The target was chicken (Gallus gallus) RecQ-mediated genome instability protein 2.

Target sequence: MAGEAASPPLKVLAAQLRAAGRGAGGTWRLSRTETGRAPLCLRAVWMQGTVLQVERGGGGSARLRDGSGHFTVLGVEDVPRGRPCLSAGKYVMVMGMVRACSPEPVLRAIKMTDLSENPVHEEMWGLEVEELHRVIP

Starting nanobody, numbered sequentially rather than by an antibody scheme: QLQLVESGGGLVQPGGSLRLSCEASGFTFSDYPMGWYRQAPGKQRELVAYISISGRTRYADSVKGRFTISRDNAKNTVYLQMNSLRPEDTAIYYCAKFDLGFGGNVKEYWGKGTPVTVSS

The two are predicted to dock like this:
Amino acid sequence: MAGEAASPPLKVLAAQLRAAGRGAGGTWRLSRTETGRAPLCLRAVWMQGTVLQVERGGGGSARLRDGSGHFTVLGVEDVPRGRPCLSAGKYVMVMGMVRACSPEPVLRAIKMTDLSENPVHEEMWGLEVEELHRVIP
Amino acid sequence: QLQLVESGGGLVQPGGSLRLSCEASGFTFSDYPMGWYRQAPGKQRELVAYISISGRTRYADSVKGRFTISRDNAKNTVYLQMNSLRPEDTAIYYCAKFDLGFGGNVKEYWGKGTPVTVSS
């Protein structure tokens, strides 16, 4: 049975999340009005960004920046045990559940990966997001 | 198994031209964006050119107007035509497959590279 939990995580930029609207049922949606396509549902997302600040305790949080804006990730101490993603200056990829979109997007982390060793990831992220949004029906 | 095999590099004088090729196997080539990266000695790898599934292209500012990326889906091949080469273009050039999927981990698919040296 196809359901919302089976939908794959959407690659997005911080500015896209910040601009998300509420859809029917209280979910966040990303408009594609410029092309006339249906909005994209924003539940689980992939994001990338540079870690600016890490706060310990209570499951921990990190504030990140991509090329479009800032976002906050909660529960960062609860994902990959012992992983060293959590230092200012690291470039990371996060899979998480959207918790809020404005005034600044907030995610609950599920998975994090340190991408710092290859700067190409940061250079390509915007193009990857753009291409994915174009191919989703 | 997935393979990307770059070729066409070599030694060339400033102002010269080279055409790089990358033959792909082990995946459905037409379903993926492709690109070219380069890495000069002691420097980090940088994106040079990108081509989408539909043929839309993007270039690093340092190569715009001089380099052209193209693809031939029938041959599972992506090309980089490099004109007006400069010593600053000296690097190992790598082909890459871009992942548009919804998979969990980021993967990079790089070949062995093809060296390009621009010098008199």

All structures and binding outcomes described here were predicted from models of the complex, not measured.

## Variant 1: Positions 52, 54 and 105

Changing the binder's Ser52 to Thr and Ser54 to Thr in CDR2, and Asn105 to Leu in CDR3, was predicted to improve binding. The starting nanobody could not be placed reliably on the target. Now Thr52 rested against target Glu131, Thr54 grazed it, and Leu105 lay against target Leu115 and His121. Leucine plausibly suited that partly nonpolar patch better than asparagine, although no substitution could be credited alone. This variant became the working design.

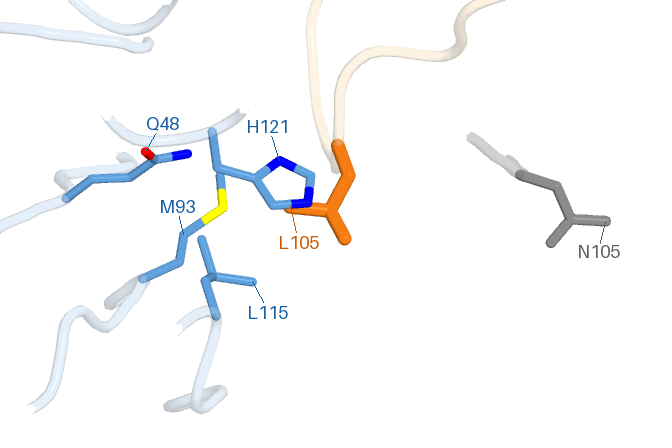
Asn105 to Leu, with the old binder superimposed on the new pose, the old side chain gray, the new one orange, and target Gln48, Met93, Leu115 and His121 blue. The close-ups each come from a single predicted structure, whose polar contacts are dashed; some don't hold up in repeat predictions, and the text doesn't count them.

## Variant 2: Position 98

Phe98 to Leu in CDR3 ranked far worse than the working design. The ring had pressed against target Met124, and without it the model found no dependable binding arrangement. Aromatic rings pair well with methionine, and the smaller leucine probably could not replace that contact. Phe98 stayed.

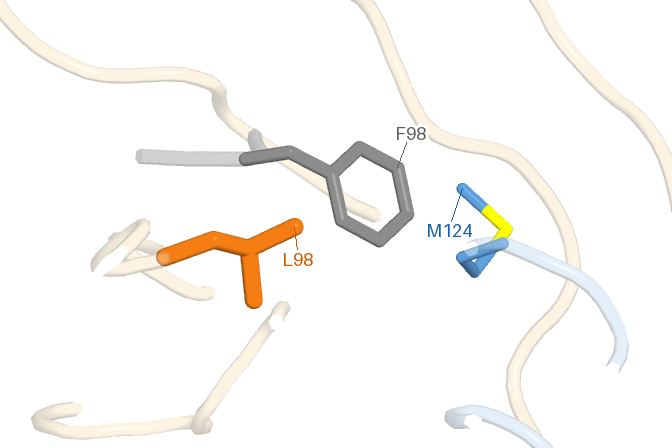
Phe98 to Leu beside target Met124.

## Variant 3: Position 58

Arg58 to Lys in CDR2 left predicted binding essentially unchanged. Lysine preserved the positive charge and the contact with target Leu127, and added a hydrogen bond to the backbone of target Glu123. Gains and losses across the interface apparently balanced, and Arg58 was retained.

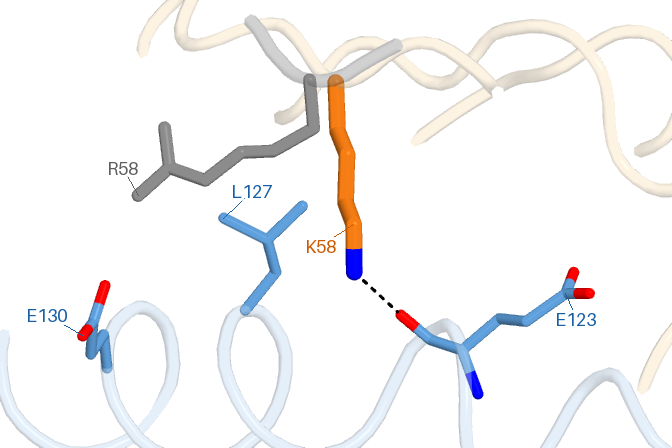
Arg58 to Lys with target Glu123, Leu127 and Glu130.

## Variant 4: Position 104

Gly104 to Lys in CDR3 was predicted to impair binding. The glycine backbone had formed a hydrogen bond with target Lys11, whereas the variant had no reliable placement. A long side chain may have crowded the interface or altered the loop, and the substitution was dropped.

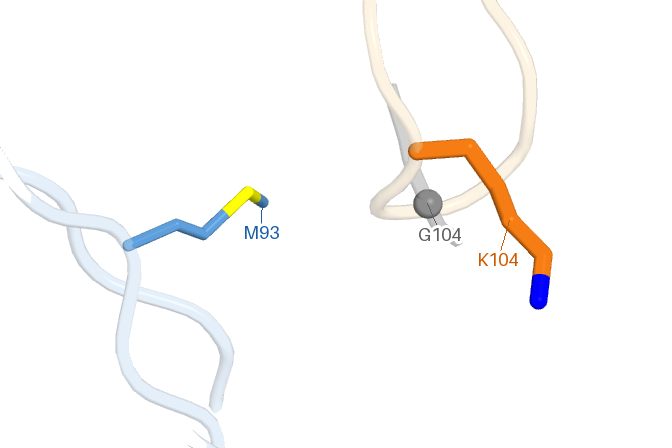
Gly104 to Lys near target Met93.

## Variant 5: Positions 53, 56 and 58

Together, Ile53 to Ser, Arg56 to Tyr and Arg58 to Leu in CDR2 ranked far worse. Ile53 had contacted target Glu131 through packing and a backbone hydrogen bond, Arg56 had formed a salt bridge with target Glu130, and Arg58 had lain against target Leu127. No convincing complex remained. Removing two positive charges beside an acidic helix was a possible cause, but the individual effects could not be separated. None was kept.

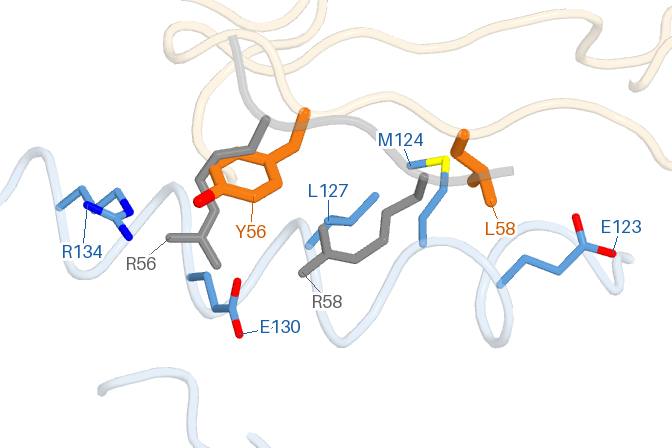
Arg58 to Leu and Arg56 to Tyr with target Glu123, Met124, Leu127, Glu130 and Arg134.

## Variant 6: Position 104

With Gly104 to Ser, the nanobody was predicted to bind worse. The arrangement that had joined the glycine backbone to target Lys11 again gave way to an uncertain one. Since serine is small and neutral, the result suggested a need for glycine's flexibility or minimal size. Gly104 remained.

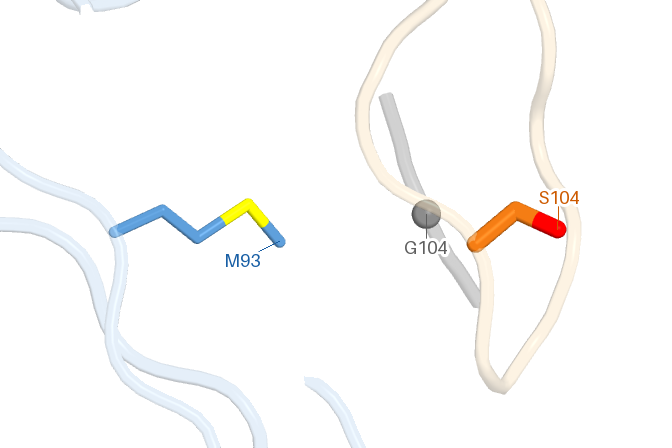
Gly104 to Ser near target Met93.

## Variant 7: Position 102

Phe102 to Gly in CDR3 ranked worse. The ring had covered target Leu132, Val135 and Ile136, whereas glycine only brushed target Trp46. Binder Leu105 also lost its contact with target Leu115. Reduced burial of hydrophobic surface was the likely cost, and Phe102 was retained.

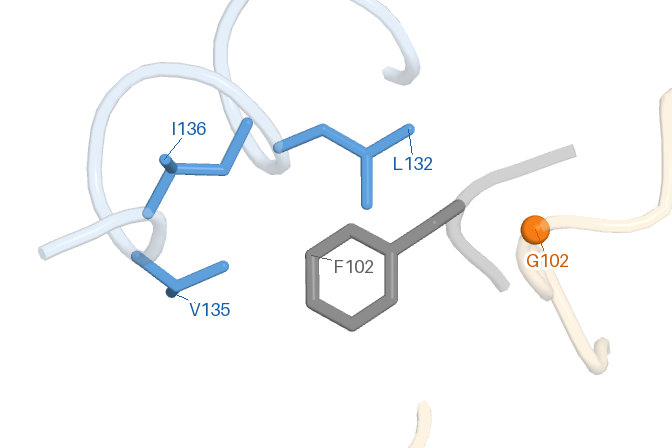
Phe102 to Gly beside target Leu132, Val135 and Ile136.

## Variant 8: Positions 52, 102 and 105

Combining Thr52 to Ser, Phe102 to Gly and Leu105 to Asn was predicted to impair binding. The replaced side chains had met the target at Glu131, the patch around Leu132, and Leu115 with His121, respectively. Without them, the binder's position was uncertain. Because Phe102 to Gly had ranked worse alone, the result said little about the two reversions. The working design stood.

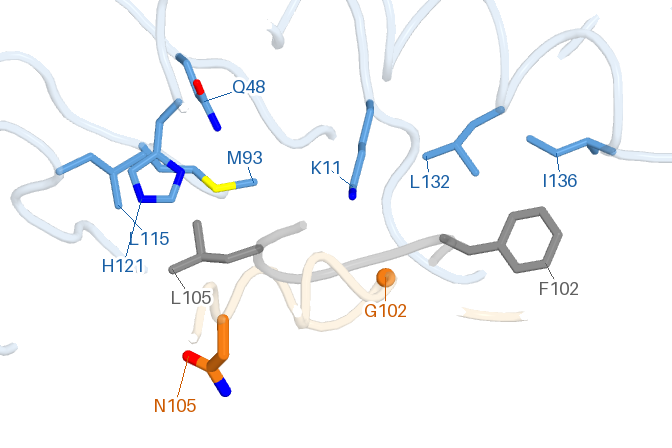
Phe102 to Gly and Leu105 to Asn among target residues including Leu115, His121, Leu132 and Ile136.

## Variant 9: Position 53

Ile53 to Lys ranked better. Lysine made only glancing contact with target Glu131, giving up isoleucine's packing and backbone hydrogen bond, but binder Thr52 and Thr54 gained hydrogen bonds to that glutamate. These bonds, perhaps helped by a positive charge near the acidic helix, seemed to outweigh packing lost elsewhere. Lys53 joined the working design.

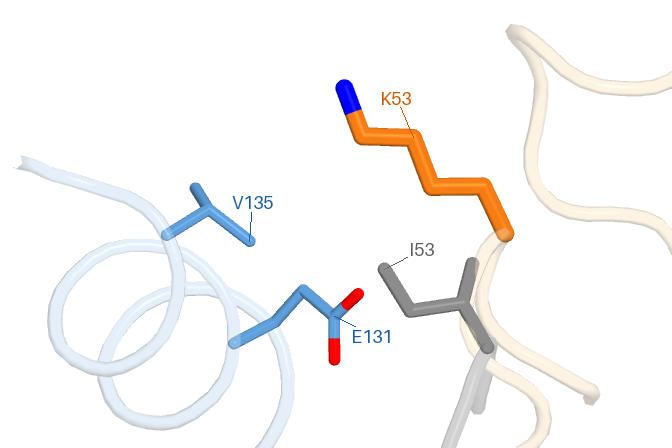
Ile53 to Lys with target Glu131 and Val135.

## Variant 10: Position 106

Val106 to Thr in CDR3 was predicted to impair binding severely. Valine had nestled among target Val120, His121 and Met124, with a backbone hydrogen bond to His121. Threonine bonded to target Glu128 instead, and the binder shifted, losing CDR2 hydrogen bonds to target Glu131. Despite their similar shapes, the polar residue apparently could not stand in for the nonpolar one. Val106 stayed.

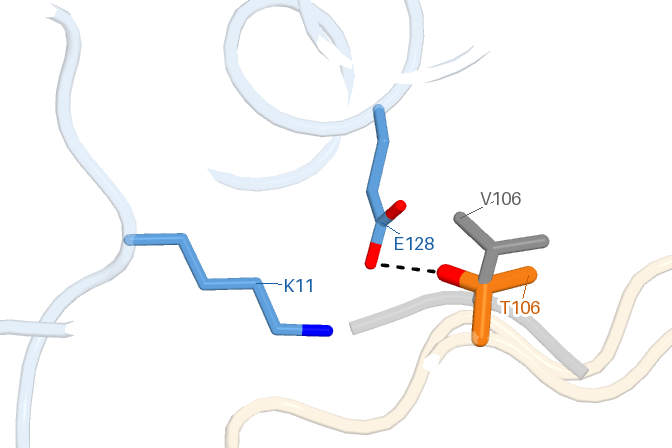
Val106 to Thr with target Lys11 and Glu128, the old binder overlaid on the new pose.

## Variant 11: Positions 54, 56 and 108

The variant carrying Thr54 to Ser, Arg56 to Tyr and Glu108 to Gln ranked far worse. Ser54 kept a hydrogen bond to target Glu131 but lost the packing and backbone bond. Tyr56 replaced the salt bridge to target Glu130 with a hydrogen bond, while Gln108 still bonded to target Asn118. Yet binder Arg58 took over the salt bridge, and a like-charge pairing with target Arg134 disappeared, so the contacts did not explain so large a decline. All three substitutions were discarded.

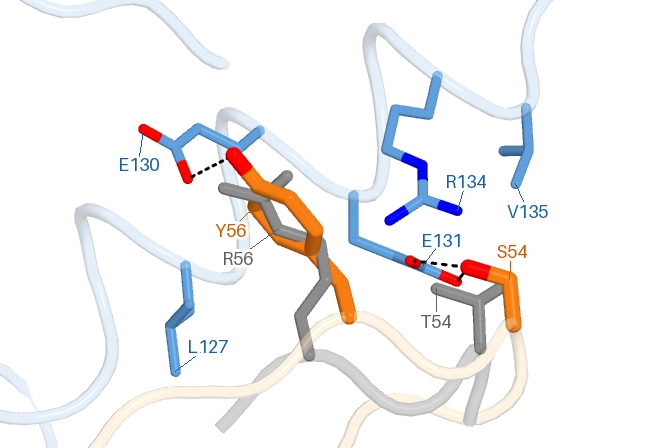
Arg56 to Tyr and Thr54 to Ser with target Leu127, Glu130, Glu131, Arg134 and Val135.

## Variant 12: Position 100

With Leu100 to His in CDR3, the nanobody was predicted to bind far worse. Leucine had leaned against target Glu128, and the variant yielded no trustworthy complex. A rigid, polar ring may have fitted poorly against the glutamate's carbon chain. Leu100 was kept.

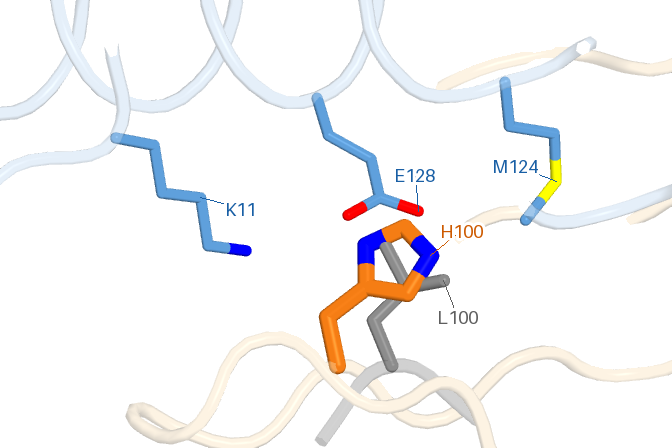
Leu100 to His with target Lys11, Met124 and Glu128.

## Variant 13: Position 104

Gly104 to Gln ranked worse. Glycine had lightly touched target Lys11, Gln48, His121, Trp125 and Glu128, whereas glutamine skimmed only His121. Neighboring binder Gly103 lost its backbone hydrogen bond to target Gln48, and Phe102 moved off target Trp46. As with lysine and serine, adding a side chain seemed to disturb the loop's fit, and glycine remained.

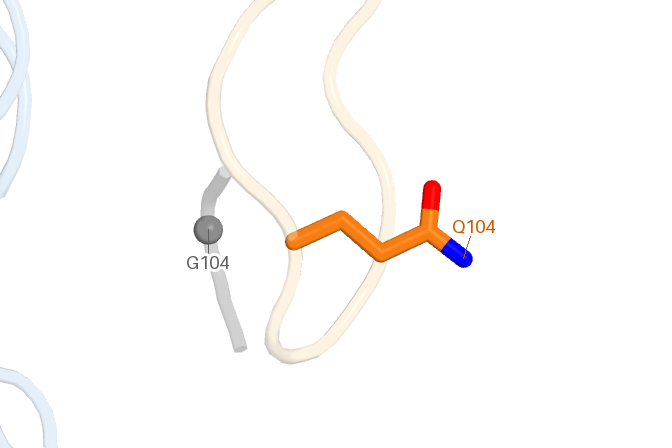
Gly104 to Gln, with the old binder overlaid on the new pose and no target residue near enough to draw.

## Variant 14: Position 50

Tyr50 to Phe in CDR2 was predicted to improve binding. The ring kept its contacts with target Met124 and Leu127 and added one with Glu123. Binder Pro33 also reached target Met124, although Thr54 lost its backbone hydrogen bond to target Glu131. Removing the hydroxyl probably let the ring settle more snugly against the helix. Phe50 was carried forward.

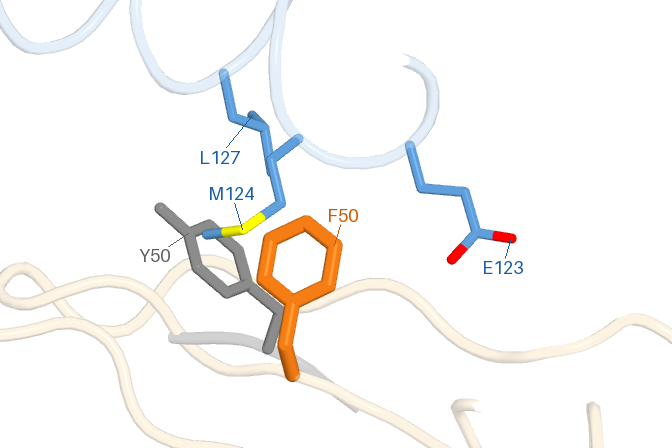
Tyr50 to Phe with target Glu123, Met124 and Leu127.

## The final design and the target's preferences

Variant 14 was the best design overall, combining Tyr50 to Phe, Ser52 to Thr, Ile53 to Lys, Ser54 to Thr and Asn105 to Leu. It ranked far better than the start, although its interface was predicted with only moderate confidence.

Final sequence: QLQLVESGGGLVQPGGSLRLSCEASGFTFSDYPMGWYRQAPGKQRELVAFITKTGRTRYADSVKGRFTISRDNAKNTVYLQMNSLRPEDTAIYYCAKFDLGFGGLVKEYWGKGTPVTVSS

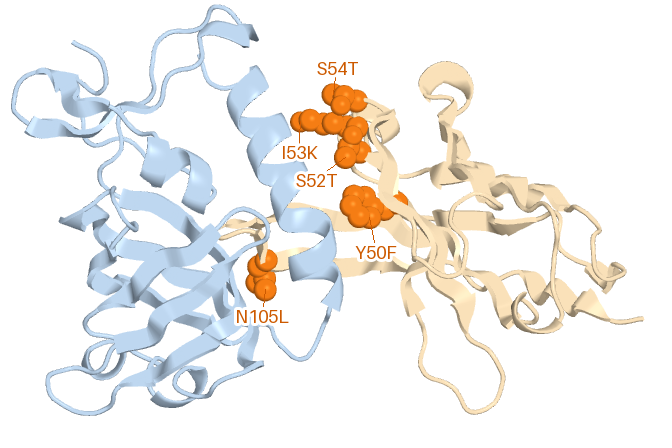
The final complex, with the target pale blue, the binder pale orange and side chains that differ from the start as orange spheres.

The predictions favored a binder that covered the target's helical face at Val120, His121, Met124 and Leu127 with nonpolar side chains: phenylalanine at binder positions 50 and 98, and aliphatic residues at 100, 105 and 106. Farther along the helix, they favored polar and positive partners for target Glu130 and Glu131, with Thr52 and Thr54 supplying hydrogen bonds, Arg56 a salt bridge and Lys53 a nearby charge. Position 58 accepted either arginine or lysine.

In CDR3, the models preferred a bulky Phe102 amid glycines whose backbones could reach target Lys11 and Gln48. They argued against adding a side chain at 104, shrinking Phe98 or Phe102, or introducing polarity at 100 or 106. Replacing Arg56 also looked risky, although it was tested only alongside other substitutions.